# Substitutions in a minibinder designed against 5-formyltetrahydrofolate cyclo-ligase

The target was 5-formyltetrahydrofolate cyclo-ligase from Sutterellaceae.

Target sequence: MDKKLLRKELLAVRQEIAATRPEAAKELARNIVGWLEANPQFSSVGLYYPIQSEPDLMEALGAWQSEKPGRMLALPVVMKGKMGYYQWTPGVEMVESGFHIMVPKEKIPVVPQVLLAPCIGFSDIGCRLGYGAGWFDRTLPTIKPAPVTVAVSYEACNATGRLEAEPHDILLQWIATERDVRPAAKL

Starting binder sequence: MKKVPLYPVHRDGIPQVVEVPLSEIKRDMTIEEIIELLKKHGGVDEQVIKNSFELVKKKIKSLDFNN

This is the structural model for those sequences.
Amino acid sequence: MDKKLLRKELLAVRQEIAATRPEAAKELARNIVGWLEANPQFSSVGLYYPIQSEPDLMEALGAWQSEKPGRMLALPVVMKGKMGYYQWTPGVEMVESGFHIMVPKEKIPVVPQVLLAPCIGFSDIGCRLGYGAGWFDRTLPTIKPAPVTVAVSYEACNATGRLEAEPHDILLQWIATERDVRPAAKL
Amino acid sequence: MKKVPLYPVHRDGIPQVVEVPLSEIKRDMTIEEIIELLKKHGGVDEQVIKNSFELVKKKIKSLDFNN
Repeated sequence: MDKKLLRKELLAVRQEIAATRPEAAKELARNIVGWLEANPQFSSVGLYYPIQSEPDLMEALGAWQSEKPGRMLALPVVMKGKMGYYQWTPGVEMVESGFHIMVPKEKIPVVPQVLLAPCIGFSDIGCRLGYGAGWFDRTLPTIKPAPVTVAVSYEACNATGRLEAEPHDILLQWIATERDVRPAAKL
Repeated sequence: MKKVPLYPVHRDGIPQVVEVPLSEIKRDMTIEEIIELLKKHGGVDEQVIKNSFELVKKKIKSLDFNN
């Protein structure tokens, strides 16, 4: 499958969901928070600043973080050619980057136990379709201990049968959509 | 040598911190000069820089070149 064409198709699907079903992102966020509450051993979560109609999880995860001491959130930042996760707390001082994406001013490293990976598309076995820059695939092996990985997408962006893993692709362990949070199928 | 942070964004929405020597910045840089500066110090995708040019240019214009 030509990933460039699939990416374009599924971006349009996601954009339409964002435009016509604005509650879907809230449903997705509630499902993720519910999953985190059901797994209290997880106290540090890497999320993302949403772009291009990605589901906005920041308000819901911010509330989750604020409810219990010791909960940490982190956002990805590239520094000196390497992507890392740096602490974000609601209300922390931020600086503006390109496209008005906000960055924590103080860069406090966090080792996330859970990584929420935004996906343009995904498959039932946990294959992820991203923007093609490869930062997630290059960064994930460097995080120790290995985090639990969660594909974050809308159910209509399920591309099972159309998206195939390449040998160096990392399969994600969980799939979170507005429908549910479920383990990826095993082959 | 004083360095200042600039914050372009990669095409996948992940911000990059690019530390640039103040001595390599001038107030009225062209888009092409800013592209080369950010590529030199951070390897930033040219198309991402073009899409965020006005914010980067505004940040540069706000710098105090005498400090």

None of these binders was made or assayed, and all structures and effects on binding are computed predictions.

## Y7F, G13R, P15E and Q16Y

Combining Y7F in the binder's first strand with G13R, P15E and Q16Y in its second was expected to reduce affinity. Neither the mutant nor the starting design could be placed reliably on the target, so the loss could not be traced to any contact. The starting design remained the baseline.

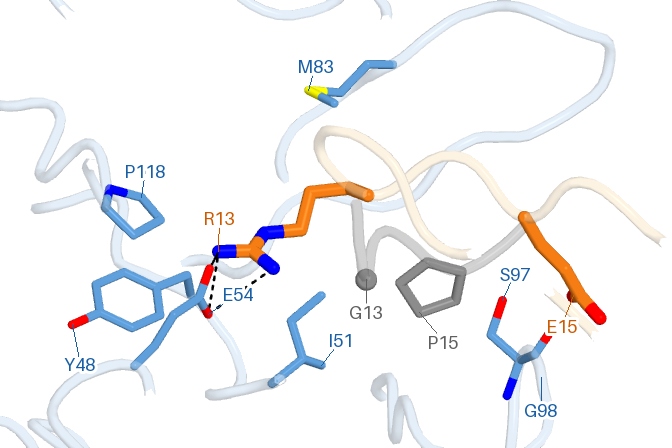
G13R and P15E near target Ile51, Met83, Ser97 and Gly98, with old side chains in gray, new ones in orange and target residues in blue. Each close-up shows one of several predicted models, with close polar atoms joined by dashes; the text goes by what most predictions agree on, which may be fewer bonds.

## G13P

G13P alone weakened the modelled interaction and was dropped. Proline restricts the backbone far more than glycine and may have strained the second strand, but the binding mode was too uncertain to support a firm explanation.

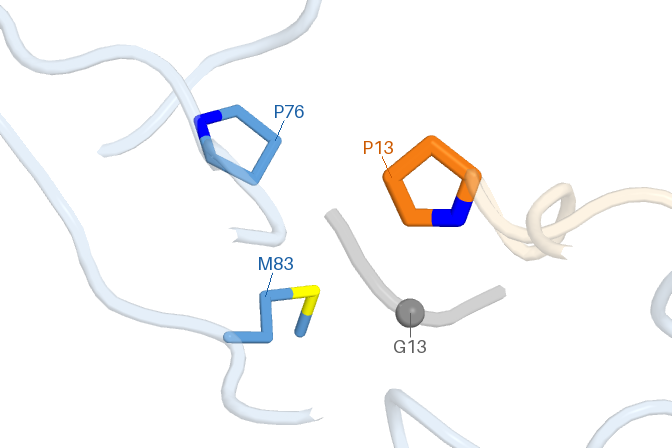
G13P with target Pro76 and Met83, the old binder superimposed on the new pose.

## I14L and V17S

I14L with V17S was also predicted to lower affinity. Both substitutions removed β-branched residues, which generally favor strands, from the second strand. With no dependable pose for either design, the cause stayed unresolved, and the baseline was kept.

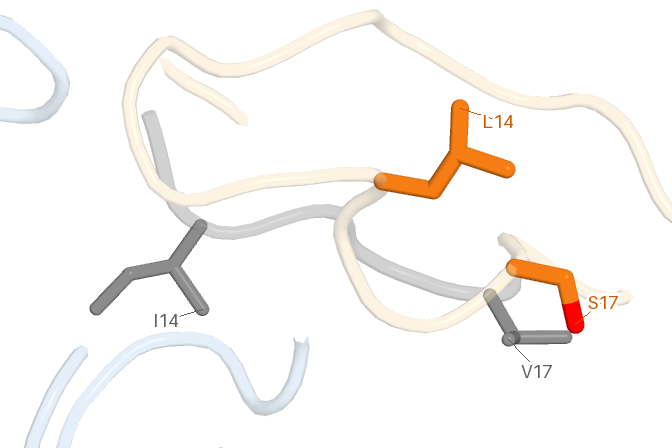
I14L and V17S, with the old binder superimposed on the new pose and no target residue near enough to be drawn.

## P15W and Q16V

The modelled interaction got weaker with P15W and Q16V. These made the second strand more hydrophobic, yet the binder still had no well-defined position on the target, and no contacts were available to explain the result. Neither substitution was retained.

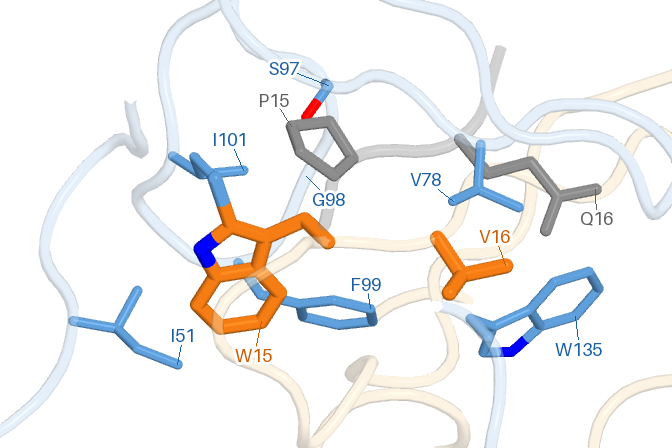
P15W and Q16V with target residues including Val78, Phe99, Ile101 and Trp135.

## P8L

P8L, in the first strand, was expected to enhance affinity greatly. The binder now adopted a well-defined pose, although Leu8 itself only grazed target Ser97. So marginal a contact was unlikely to account for the gain. Proline lacks a backbone NH and fits poorly in regular β-sheet, so its replacement may have let the strand take a shape that presented neighboring residues to the target. This mutant became the baseline.

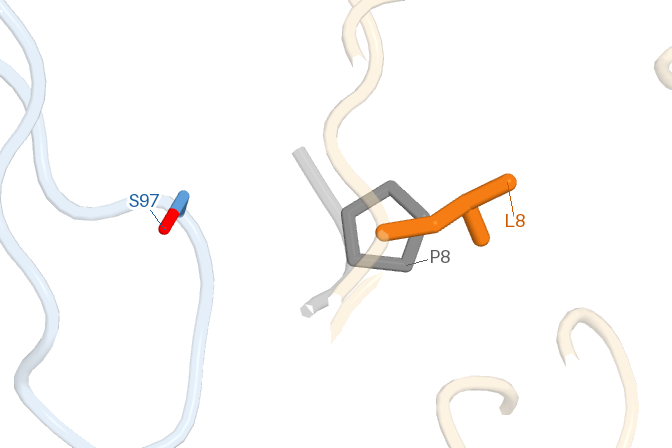
P8L beside target Ser97.

## Q16E and I49K

Together, Q16E and I49K strengthened the modelled interaction. In the second strand, Glu16 rested against target Val78, as Gln16 had. In a binder loop, Ile49 had made no persistent contact, whereas Lys49 lay against target Phe99, plausibly because a long, flexible side chain could reach the ring with its methylene groups. Binder Gln47 also gained contact with target Ala133, while binder Val9 lost contact with target Ile101.

The added packing at Phe99 offered one explanation, but the effects of the two substitutions could not be separated. Both entered the baseline.

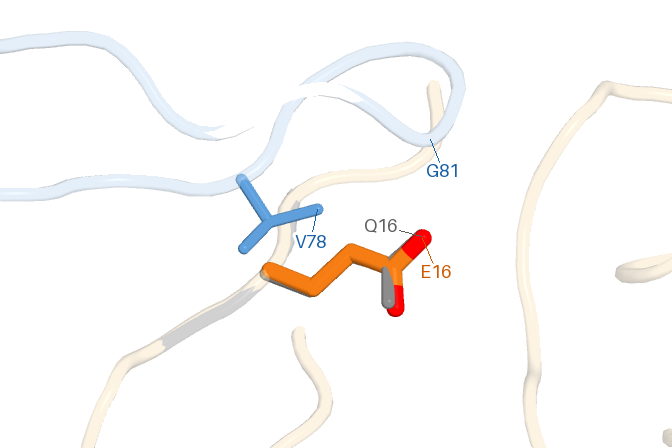
Q16E with target Val78 and Gly81.

## S52Y

S52Y, in the second helix, was predicted to reduce affinity sharply. Ser52 had only brushed target Phe99, and with tyrosine in its place the binder no longer had a reliable pose. An aromatic ring might have been expected to pair well with phenylalanine, but the result suggested that there was too little room for one here. Ser52 was kept.

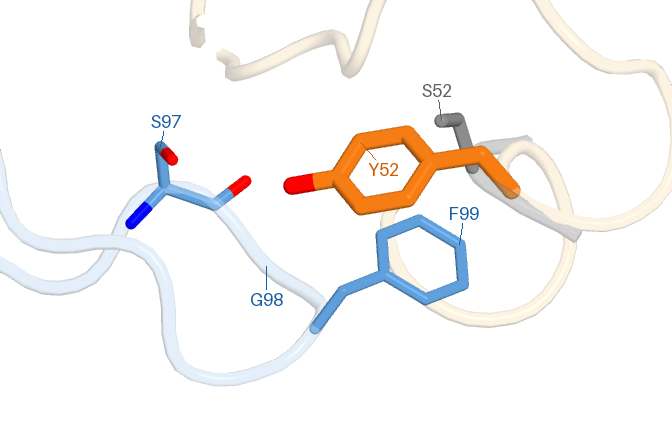
S52Y with target Ser97, Gly98 and Phe99, the mutant superimposed on the baseline pose.

## I14M and Q47G

I14M with Q47G was expected to enhance affinity. Binder Ile14 had occupied a hydrophobic patch formed by target Pro76, Met83 and Trp135. Met14 kept these contacts and also reached target Val78, consistent with a longer, unbranched side chain adapting to the patch. Gly47 gave up the contact between Gln47 and target Ala133.

Elsewhere, binder Arg11 gained packing with target Ala133, binder Pro15 with target Val77, and binder Val44 with target Trp135. The benefit could therefore have come from methionine, from a more flexible loop around Gly47, or from both. The pair was carried forward.

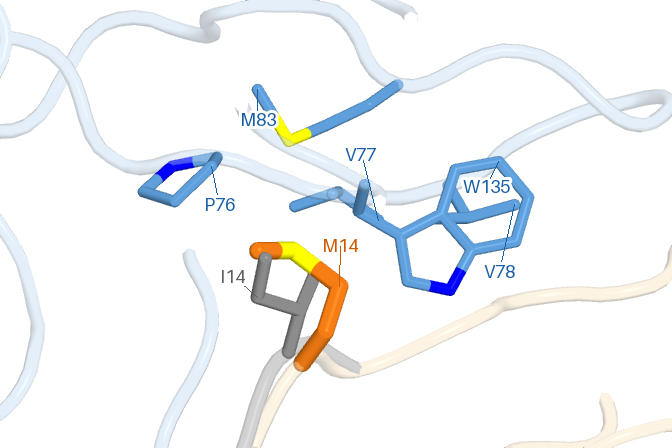
I14M among target Pro76, Val77, Val78, Met83 and Trp135.

## V17A and K49E

V17A and K49E left predicted affinity about the same. Like Val17, binder Ala17 formed a backbone-to-backbone hydrogen bond with target Val78 and packed against target Met79. Such strand pairing uses main-chain atoms, which may explain why a smaller side chain sufficed. Binder Glu49 still lay against target Phe99, suggesting that this contact depended more on the aliphatic stem than on the charge at its tip.

The loop between the binder's first two strands also rearranged its contacts. Arg11 lost its hydrogen bond to the backbone of target Gly132, and both Arg11 and Asp12 left target Ala133. Asp12 instead packed against target Gly134 and hydrogen-bonded to the backbone of target Trp135. The baseline was unchanged.

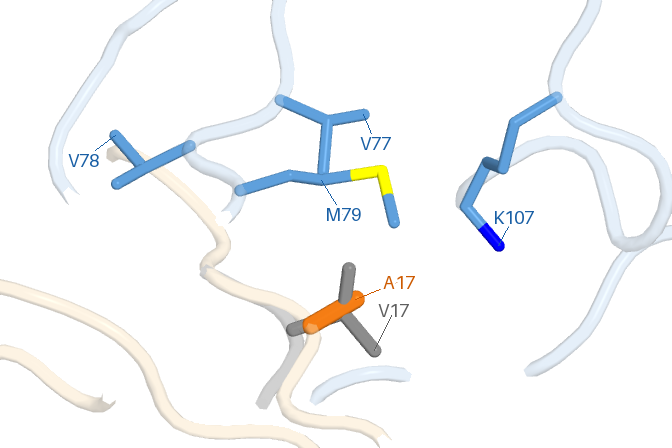
V17A with target Val77, Val78, Met79 and Lys107.

## R11E, G42E, K50E and N51E

The modelled interaction got stronger when R11E, G42E, K50E and N51E were introduced together. Binder Glu42, in a loop, kept the backbone hydrogen bond that Gly42 had made with target Gly81 and added packing against target Lys80. Their opposite charges may have helped, although no salt bridge was identified. In the binder's second helix, Glu51 contacted target Phe99 as Asn51 had, and position 50 had no stable target contact before or after.

Glu11 lost the contacts of Arg11 with target Gly132 and Ala133, while the adjacent Asp12 gained a hydrogen bond to the backbone of target Trp135. Binder Met14 lost contact with target Val78, and binder Ser52 with target Phe99. No single substitution could be credited, and all four were adopted into the baseline.

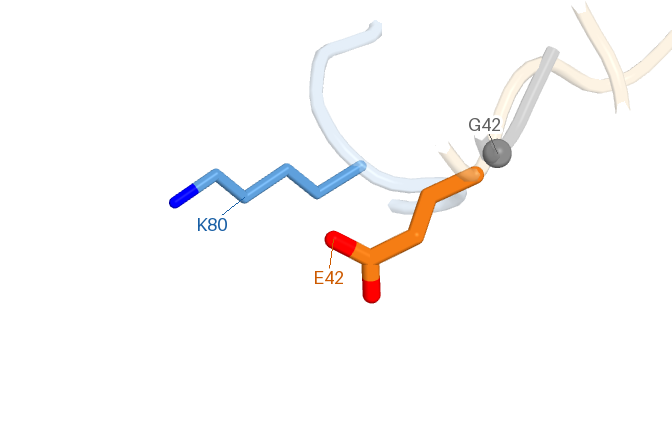
G42E beside target Lys80.

## M14Q and E16K

M14Q with E16K was expected to cause a large loss of affinity. In the baseline, Met14 packed against target Pro76, Met83 and Trp135, and Glu16 against target Val78, but the mutant could not be positioned with confidence. Glutamine resembles methionine in length, yet its amide is costly to bury in a hydrophobic patch. That was a plausible cause, though the charge reversal at position 16 may also have contributed. The mutant was discarded.

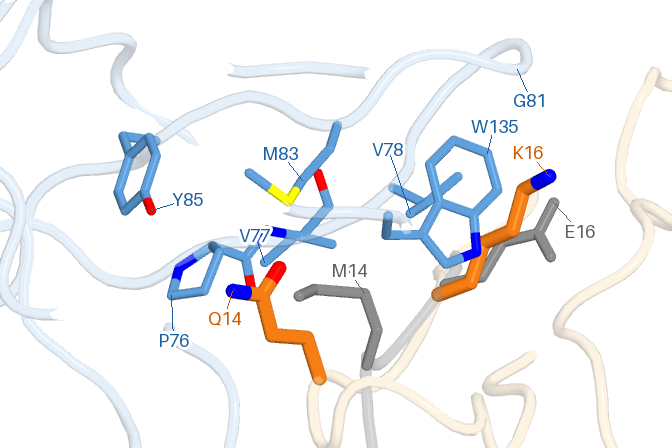
M14Q and E16K with target residues including Pro76, Val78, Met83 and Trp135, the mutant superimposed on the baseline pose.

## E11V and E42D

E11V and E42D made the modelled interaction weaker and were not kept. Neither Glu11 nor Val11 touched the target consistently, and binder Asp42 preserved both the packing against target Lys80 and the backbone hydrogen bond with target Gly81. The contacts thus did not explain the loss. One possibility was that β-branched valine suited the binder's loop poorly.

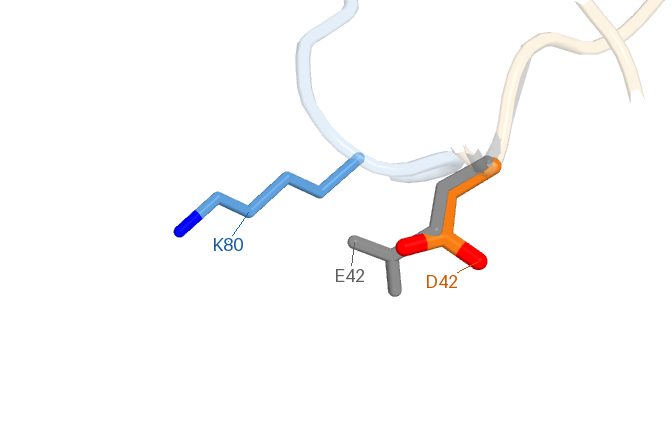
E42D beside target Lys80.

## Y7H and E42D

Pairing Y7H with E42D had no clear effect on predicted affinity, and the baseline stood. Binder Tyr7 had packed against target Val95, Ser97 and Val103 and hydrogen-bonded to target Lys107. The smaller His7 lost Val103 and Lys107, but kept the remaining packing and hydrogen-bonded to Ser97. Binder Val17 gained contact with target Val77.

Asp42 again retained the contacts of Glu42. Its apparent tolerance here pointed to E11V as the likelier liability in the preceding mutant, although neither substitution was examined alone.

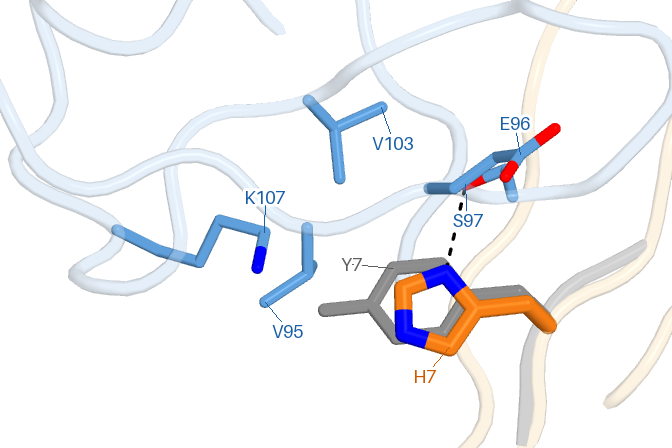
Y7H with target Val95, Glu96, Ser97, Val103 and Lys107.

## L8I and E11I

L8I with E11I was expected to reduce affinity. Like Leu8, binder Ile8 made only glancing contact with target Ser97. Ile11 gained packing against target Ala133, and binder Met14 and Ser52 regained contact with target Val78 and Phe99, respectively. However, binder Asp12 lost its hydrogen bond to the backbone of target Trp135. The extra packing may not have compensated for a disturbed loop, though a cost from Ile8 could not be excluded. The baseline was retained.

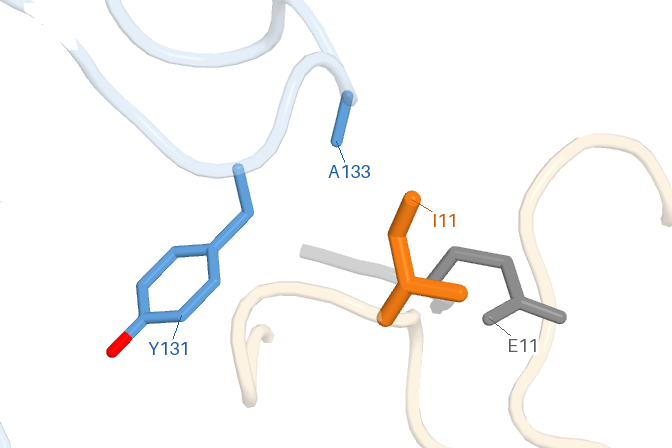
E11I near target Tyr131 and Ala133.

## L8N and E16W

The modelled interaction became much weaker with L8N and E16W. Binder Asn8 still just touched target Ser97. Binder Trp16 extended beyond target Val78 to target Gly81 and Trp135, while binder Met14 and Val17 gained contact with target Val78 and Val77, respectively.

At the same time, binder His10 and Asp12 lost their hydrogen bonds to target Trp135, and binder Val44 lost its packing there. The bulky indole may have displaced these established partners, although asparagine's low strand propensity offered another explanation. Neither substitution was carried forward.

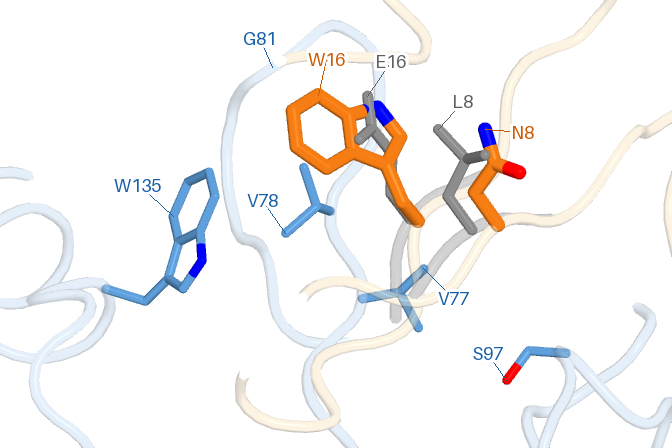
E16W and L8N with target Val77, Val78, Gly81, Ser97 and Trp135.

## E11R and D12L

E11R with D12L was predicted to lower affinity substantially. The baseline's Glu11 had no lasting target contact, whereas Asp12 hydrogen-bonded to the backbone of target Trp135; the mutant had no trustworthy pose. Because Arg11 had been compatible with a defined pose in earlier baselines, D12L was the more likely cause. Leucine's side chain cannot accept a hydrogen bond and may also have distorted the loop. The baseline did not change.

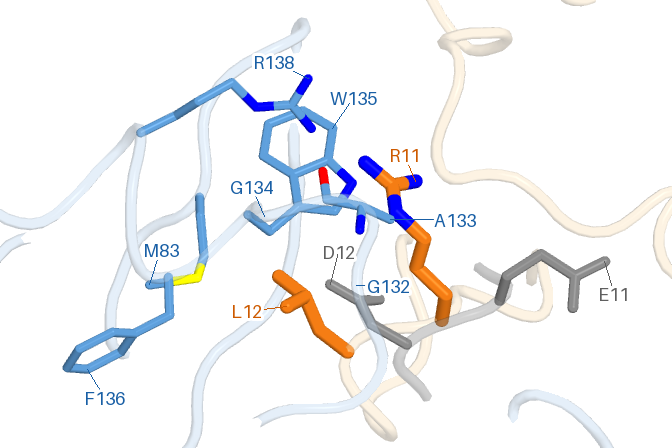
D12L and E11R near target Gly132, Ala133, Gly134, Trp135 and Arg138, the mutant superimposed on the baseline pose.

## E11G and E16D

E11G and E16D weakened the modelled interaction markedly and were not adopted. The binder's placement again became uncertain. Glycine may have loosened the loop that positioned binder His10 and Asp12. Aspartate, shorter than glutamate and less suited to strands, may have compromised packing on target Val78 or the adjacent strand pairing. The two effects could not be distinguished.

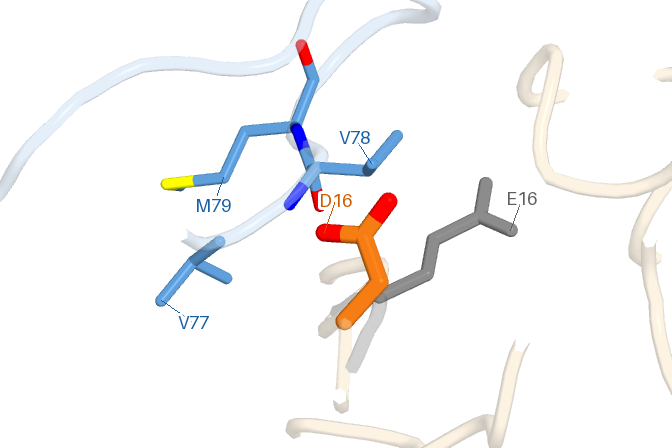
E16D with target Val77, Val78 and Met79, the mutant superimposed on the baseline pose.

## Final design and target preferences

The best design carried P8L, R11E, I14M, Q16E, G42E, Q47G, I49K, K50E and N51E. It had a confidently modelled interface and was expected to bind far more strongly than the starting design.

Final binder sequence: MKKVPLYLVHEDGMPEVVEVPLSEIKRDMTIEEIIELLKKHEGVDEGVKEESFELVKKKIKSLDFNN

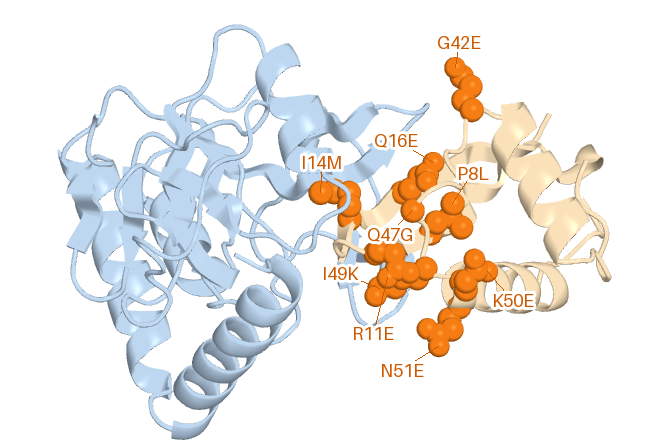
The final complex, with the target in pale blue, the binder in pale orange and side chains that differ from the start as orange spheres.

The predictions favored a binder whose second strand paired with the target, through backbone hydrogen bonds from Pro15 and Val17 to target Val78. They favored a hydrophobic residue such as methionine at binder position 14, against target Pro76, Met83 and Trp135. Binder His10, Asp12 and Val44 also engaged Trp135, and mutants that lost the Asp12 hydrogen bond had weaker modelled interactions. Nearby, an acidic residue at binder position 42 suited target Lys80 and kept a backbone bond to target Gly81.

In the binder's first strand, the clearest predicted preference was leucine over proline at position 8, probably for conformational reasons. Position 7 accepted a ring able to hydrogen-bond, tyrosine or histidine, against target Val95 and Ser97, while binder Val9 covered target Ser97, Gly98, Phe99 and Ile101. Phe99 was further surrounded by binder Lys49, Glu51 and Leu55, with either charge apparently tolerated at position 49.

The predictions argued directly against tyrosine at binder position 52. Less certainly, because these changes came in pairs, they disfavored a polar residue at 14, leucine at 12, isoleucine or asparagine at 8, glycine or β-branched residues at 11, and tryptophan, lysine or aspartate in place of Glu16. Overall, they favored preserving the strand pairing and the contacts around target Trp135 over adding bulk to the interface.